Side-chain swaps in a minibinder against a nucleotidyl transferase domain protein

The target is a polymerase nucleotidyl transferase domain-containing protein from unclassified Candidatus Omnitrophota.

Target sequence: MAERRIEEAVNLIKGFLERRQIKVERVVIFGSYAKGNYTKDSDIDVGIVSESFEDKDIFQKAEMLKGLNWLLVERVNLPFDIVPISLEEWRQSSSLIVEFIKEGEVLSL

Starting binder: SKWKELLEELKRSIKRMKKRFPDEDDLDELIREIEELVKESEDSPNYKNKAYAIFKRYRRLARYIASQ

Predicted complex (target, then binder):
Amino acid sequence: MAERRIEEAVNLIKGFLERRQIKVERVVIFGSYAKGNYTKDSDIDVGIVSESFEDKDIFQKAEMLKGLNWLLVERVNLPFDIVPISLEEWRQSSSLIVEFIKEGEVLSL
Amino acid sequence: SKWKELLEELKRSIKRMKKRFPDEDDLDELIREIEELVKESEDSPNYKNKAYAIFKRYRRLARYIASQ
């Protein structure tokens, strides 16, 4: 049940970003959901890797994703925490979030 | 160590945000939490989870600031 809604959510995320001409290199599920120990009160952590996030600060990334959380709540009613990650950041393992993701268990979609 | 370097990079980012929003006391709290975490052993079973929790709170705070 939740797995199908997560697959639907990933497709919605990709469609949302495509319409805004944000190229998606990778979508990763991480954190407690990926480890299989989430609860019904846990957010589902989703990393989005894109070259479009290069040289963007935290506010610019938030603006690029504006409306996405509303779409996901409305369409799949799941609590996502969406983390934008630049492609350089991902490849270099040059940030705390990327190291956290790569050292843990992930579900790549 | 790598994790301590990553925490220092996060602290630098938060300090840059504090310069832009000097009245935001929650940013000082995040900086203090990083400084305390760096003193812990990286082998602590909750070290990485504590680091991620700080990162999540920073992102949440930044979104709040942006919405004002």
């Amino acid at each position: 049940m939740a797995e199908r809604r997560i697959e639907e959510a990933v497709n919605l995320i990709k469609g949302f970003l495509e319409r805004r001409q944000i190229k998606v290199e990778r979508v990763v599920i991480f954190g407690s959901y990926a480890k299989g120990n989430y609860t019904k009160d846990s957010d589902i952590d989703v990393g989005i890797v894109s070259e479009s996030f290069e040289d963007k600060d935290i506010f610019q990334k938030a603006e690029m994703l504006k409306g996405l959380n509303w779409l996901l709540v409305e369409r799949v009613n799941l609590p996502f925490d969406i983390v934008p990650i630049s492609l350089e950041e991902w490849r270099q393992s040059s940030s705390l979030i990327v190291e956290f993701i790569k050292e843990g268990e992930v579900l790549s979609l | 160590s790598k994790w301590k370097e990553l925490l220092e990079e996060l602290k630098r980012s938060i300090k840059r945000m504090k310069k832009r929003f000097p009245d935001e006391d929650d940013l000082d709290e995040l900086i203090r939490e990083i400084e305390e975490l760096v003193k812990e052993s990286e082998d602590s079973p909750n070290y990485k989870n504590k680091a991620y929790a700080i990162f999540k709170r920073y992102r949440r705070l930044a979104r709040y600031i942006a919405s004002q």

Every structure and every effect on binding described here is a computational prediction, not a measurement.

With Y52W, the binder likely ranks far below the starting design. Y52, on the binder's third helix, lies against the target's F30, I97 and F100 and hydrogen-bonds to its D45. Tryptophan keeps the three hydrophobic neighbors but loses D45, and the binder's K48 and F55 each give up a contact. The site seems to need both the size of tyrosine and the hydroxyl at its tip.

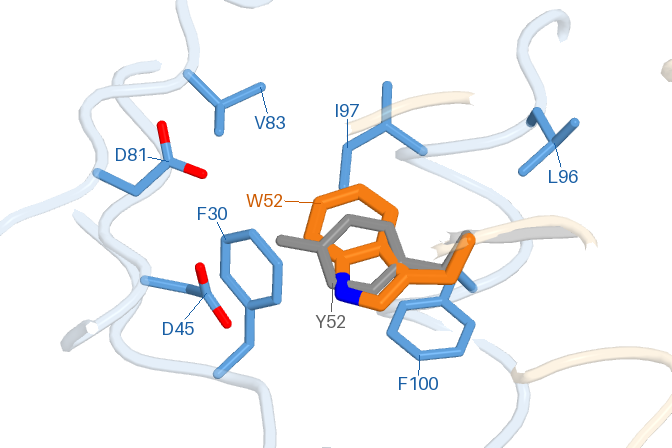
Y52W, with the old side chain in gray, the new one in orange, and target residues including F30, D45, I97 and F100 in blue. Dashes in these pictures mark polar contacts in a single prediction; some don't hold up in repeat predictions, and the text doesn't count them.

If Y52G is made instead, the binder is predicted to bind much more weakly. No reliable bound structure emerges, so there are no new contacts to read. Glycine removes both ring and hydroxyl and also tends to destabilize helices. With both substitutes faring so badly, Y52 looks like an anchor, and it stays.

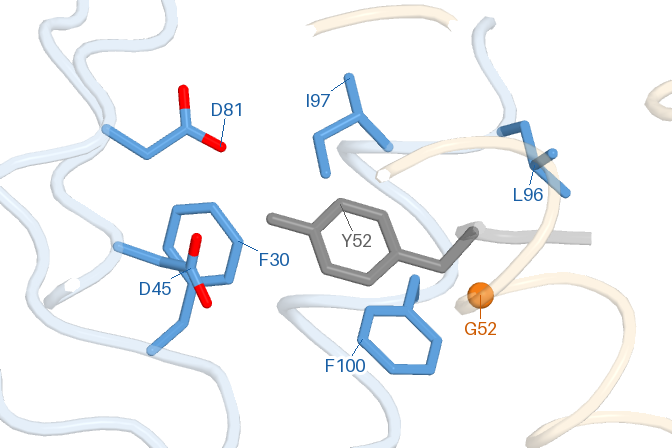
Y52G beside the target's F30, D45, I97 and F100.

Introducing K48I lowers the predicted affinity. K48, earlier on the same helix, rests against the target's F100 and forms a salt bridge with its E103. Isoleucine still touches F100 but cannot pair with an acid, and the binder's W3 also loses its hydrogen bond to E103. Hydrophobic contact alone apparently does not replace these polar links.

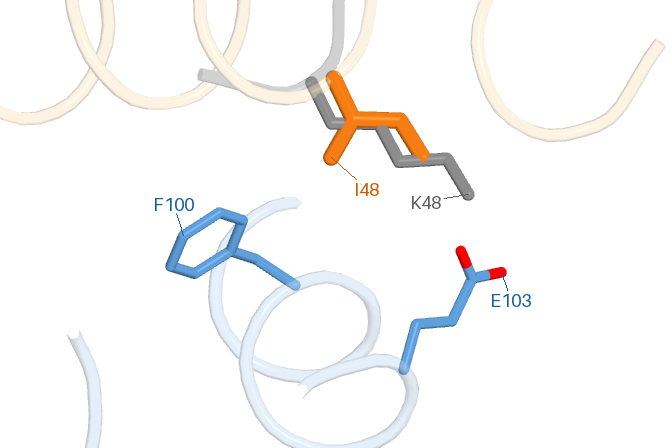
K48I beside the target's F100 and E103.

With W3K, the binder likely falls below the current lead, which is still the starting design. W3, on the first helix, spreads across the target's L96, E99, F100 and E103 and hydrogen-bonds to E103. Lysine makes a salt bridge to E103 and keeps F100, but leaves L96 and E99, while the binder's A51 also parts from L96. The broad ring is probably worth more here than a charge pair.

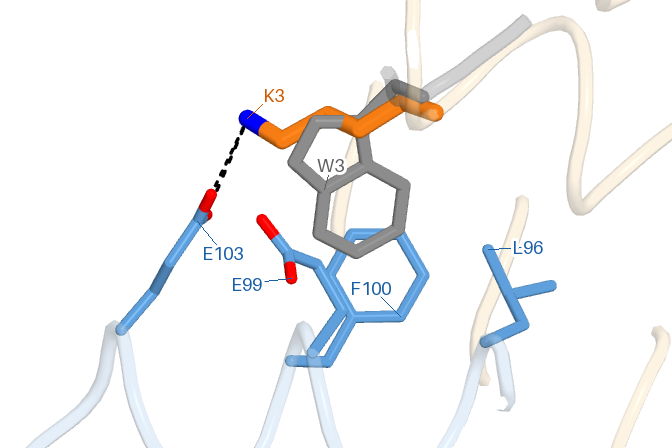
W3K beside the target's L96, E99, F100 and E103.

If L6I is made, binding is expected to be far weaker. L6 sits about a turn past W3, against the target's S95, L96 and E99, and the isoleucine version yields no trustworthy bound structure. The two residues have the same atoms, but isoleucine branches next to the backbone and suits a helix less well. Either could matter, though there are no new contacts to confirm it.

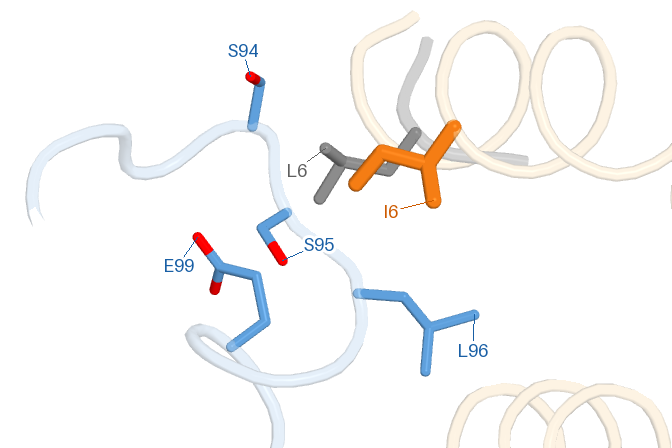
L6I beside the target's S94, S95, L96 and E99.

Introducing K2L reduces the computed affinity. At the start of the first helix, K2 forms a salt bridge with the target's E99 and a hydrogen bond to the backbone of its S93. Leucine still leans on E99 but makes neither bond. As at position 48, trading a positive charge for a hydrocarbon beside a glutamate seems costly.

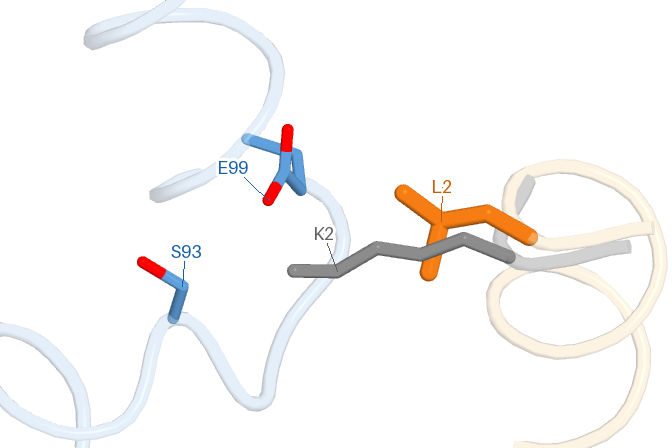
K2L beside the target's S93 and E99.

With A66V, the binder likely ranks alongside the current lead. Near the end of the third helix, alanine and valine both touch the target's F59, so either small hydrophobic group appears adequate. A few contacts form elsewhere, including a salt bridge from the binder's K56 to the target's D81. That bridge also appears with Y52W and W3K, so it is no guarantee of a better design. A66 stays.

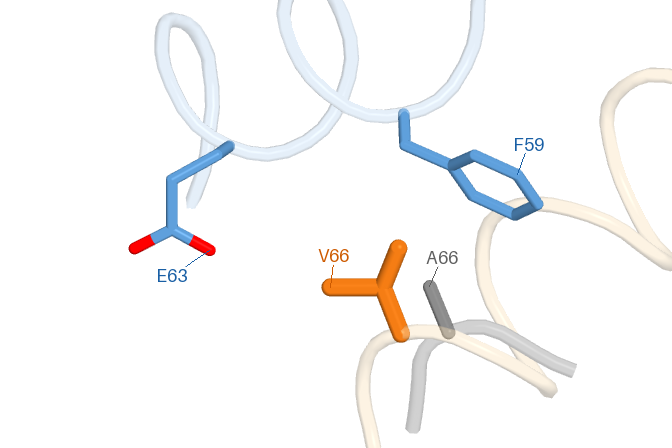
A66V beside the target's F59 and E63.

If R63Q is made, the binder is predicted to bind better. This third-helix position has little direct contact: arginine only grazes the target's D81, and glutamine only brushes the target's A62. The changes come nearby, where the binder's R60 gains a salt bridge with D81 and its R59 meets the target's I58. Removing one of three clustered arginines may let the other two settle more favorably. The R63Q design becomes the current lead.

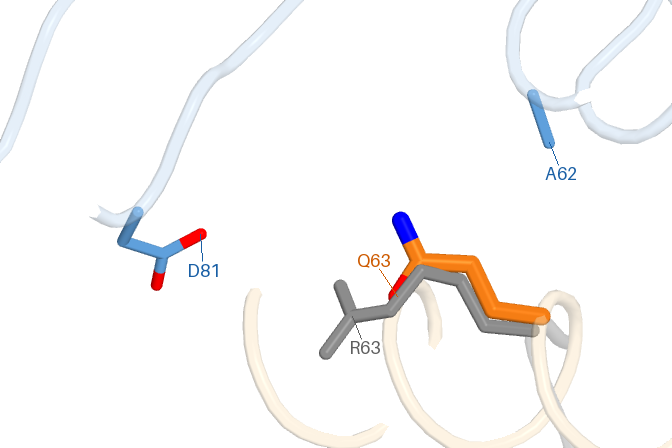
R63Q beside the target's A62 and D81.

Introducing F55Y into this lead leaves the predicted affinity about the same. F55, a turn past Y52, lies against the target's V83 and I97. Tyrosine keeps both and also reaches the target's L96, but forms no hydrogen bond to the target. The shared ring probably does the work, and F55 is retained.

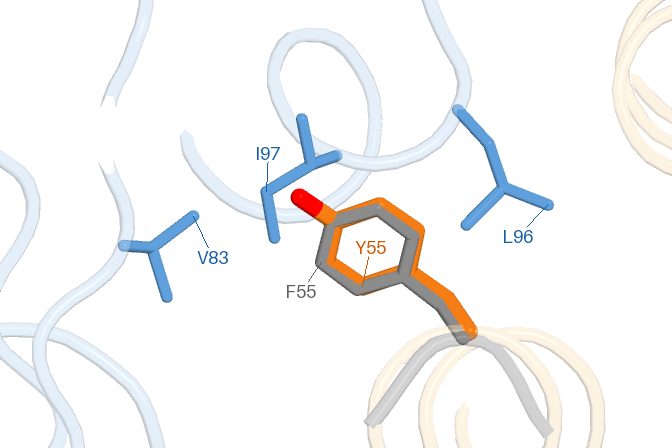
F55Y beside the target's V83, L96 and I97.

With R60K, the binder likely ranks level with the current lead. R60, on the third helix, forms salt bridges with two target aspartates, D43 and D81. Lysine holds only D43, but the binder's K56 now pairs with both. The neighboring basic residues seem able to share this acidic patch, which would explain the tolerance. R60 remains.

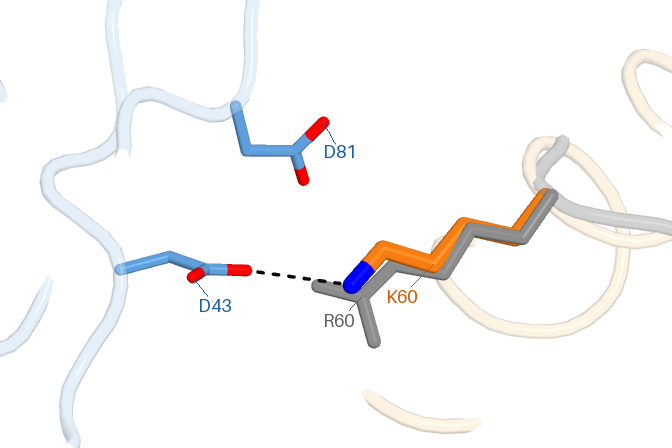
R60K beside the target's D43 and D81.

If R59N is made, binding is expected to improve. The binder's R59 touches the target's I58 and V83, forms a salt bridge with D81 and hydrogen-bonds to the backbone of I82. Asparagine keeps only I58 and the backbone bond. Around it, the binder's K56 picks up D81, R20 pairs with the target's D57, and Q63 hydrogen-bonds to the target's N69, although K2 loses its S93 bond and K48 leaves F100.

A shorter side chain that keeps the backbone bond may let the helix seat better while its neighbors supply the charge. The current lead now carries R59N/R63Q.

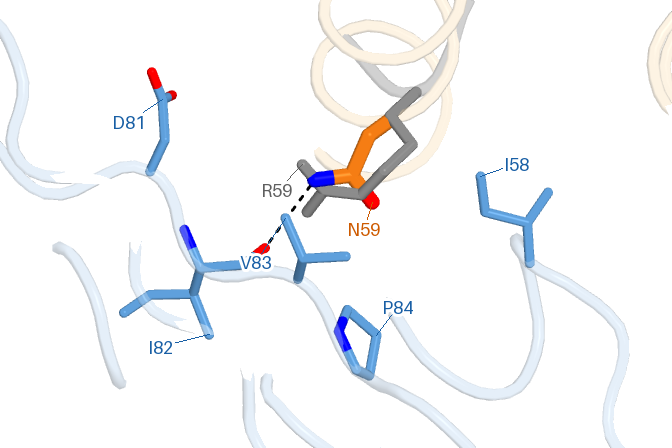
R59N beside the target's I58, D81, I82, V83 and P84.

Introducing N59Y lowers the modelled affinity. Tyrosine touches more of the target, adding A62 and P84 to I58, but drops the hydrogen bond to the I82 backbone. The binder's Q63 loses its own bond to that backbone, and R20 leaves the target's F59. K2 and K48 recover their earlier contacts, which is not enough. Taken with the arginine result, this suggests that a compact polar residue fits best here, and N59 stays.

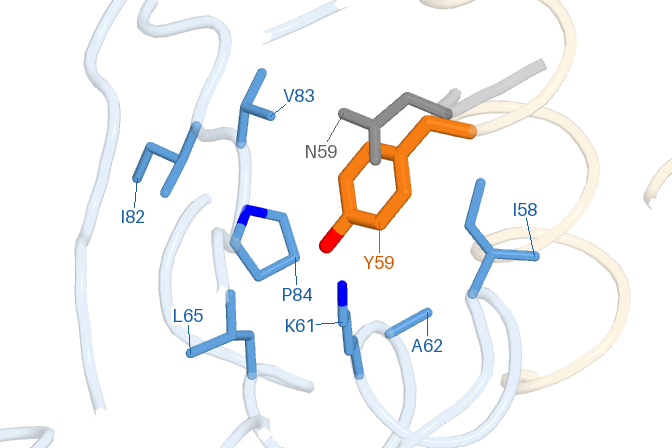
N59Y beside the target's I58, A62, I82 and P84.

With F55Y, this time on the R59N/R63Q background, the binder again likely ranks about even with the current lead. Tyrosine keeps the target's V83 and I97, and its extra neighbor is now I58. Elsewhere, the binder's K48 draws against E103 while K56 loses its bridge to D81. Similar outcomes on two backgrounds suggest that the hydroxyl is tolerated but adds little, so F55 is kept.

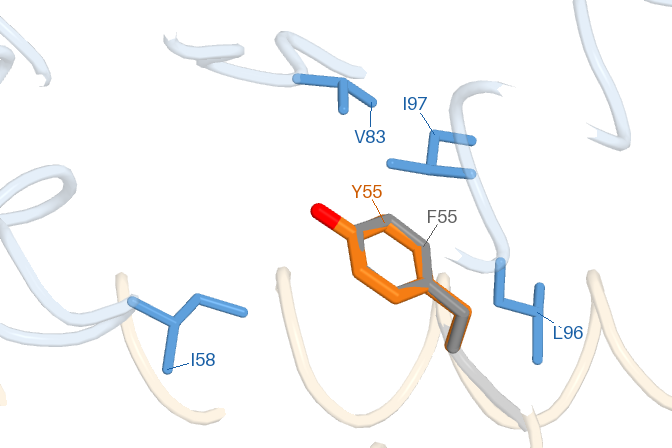
F55Y in the R59N/R63Q design, beside the target's I58, V83, L96 and I97.

If R20S is made, the binder is predicted to bind about equally well. R20, late in the first helix, pairs with the target's D57 and lies against its F59, whereas serine makes no consistent contact. The contacts do not explain why this loss costs so little. The salt bridge may be exposed enough for water to replace it. The swap is not carried forward.

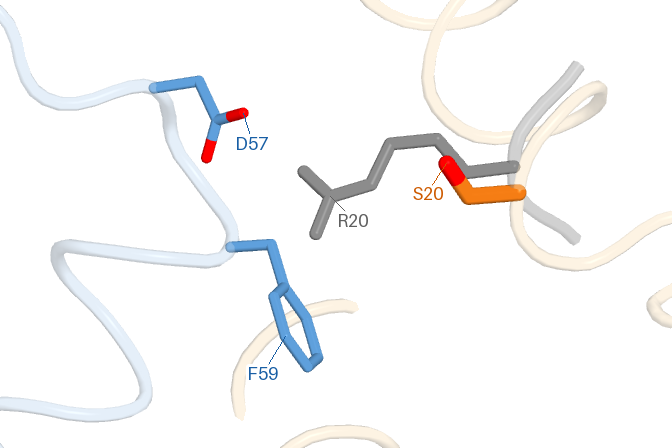
R20S beside the target's D57 and F59.

Introducing K2R keeps the computed affinity roughly where it is. Arginine preserves the salt bridge with the target's E99 and restores the S93 backbone bond, though it loses lysine's close packing against E99. Since leucine fares worse and both basic residues serve, the positive charge is probably what matters. K2 stays.

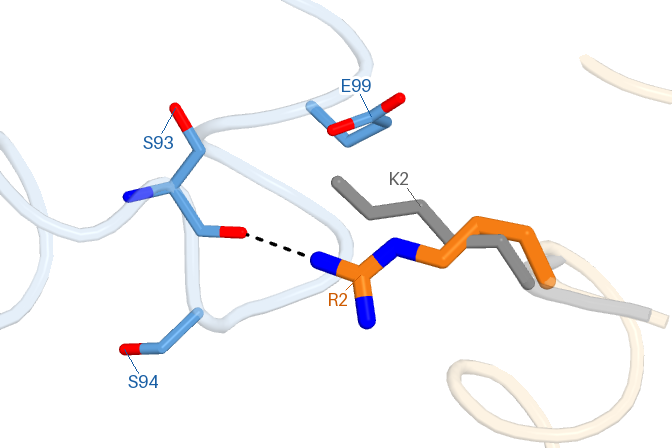
K2R beside the target's S93, S94 and E99.

With Y58F, the binder likely ranks on a par with the current lead. Either ring on the binder's third helix rests against the target's I58. The binder's L10 gains contact with L96 and its K48 with E103, without an evident benefit. Unlike Y52, this tyrosine makes no hydrogen bond to the target, which may be why its hydroxyl is dispensable. Y58 is retained.

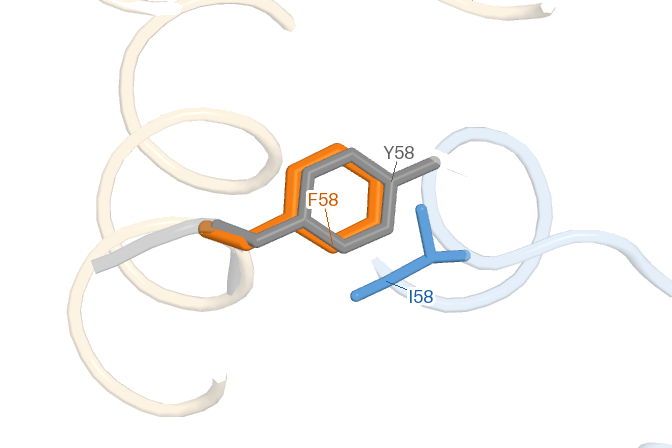
Y58F beside the target's I58.

The best design overall carries R59N/R63Q. It is predicted to bind far better than the starting design, and its interface is modelled with confidence.

Final binder: SKWKELLEELKRSIKRMKKRFPDEDDLDELIREIEELVKESEDSPNYKNKAYAIFKRYNRLAQYIASQ

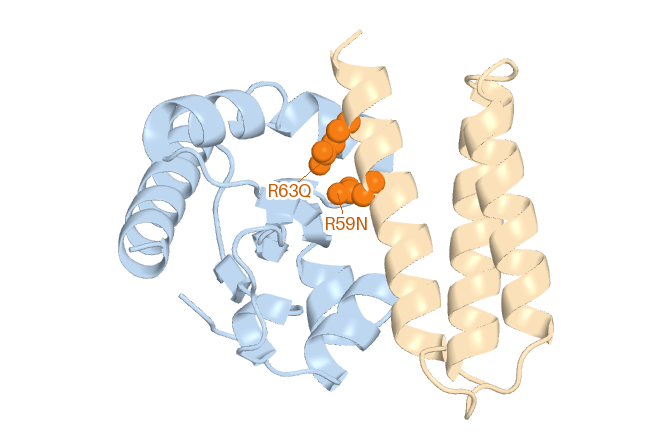
The final complex, with the target in pale blue, the binder in pale orange, and the side chains changed by R59N/R63Q as orange spheres.

The predictions favor a binder that covers the target's L96, I97 and F100 with closely fitting side chains. Binder position 52 wants tyrosine, which also reaches the target's D45, while position 6 wants leucine and position 3 the broad ring of tryptophan. Beside this patch, positive charges at binder positions 2 and 48 suit the target's E99 and E103.

Along the third helix, the predictions favor neutral amides at 59 and 63, both hydrogen-bonding to the target's I82 backbone in the final design, with basic residues at 56 and 60 facing its D43, D45 and D81. There is more freedom elsewhere: phenylalanine or tyrosine at 55 and 58, lysine or arginine at 2 and 60, alanine or valine at 66, and arginine or serine at 20.

The changes to avoid, by these predictions, are a larger or missing ring at 52, isoleucine at 6, lysine in place of W3, hydrophobic replacements for K2 and K48, and a bulky aromatic residue at 59.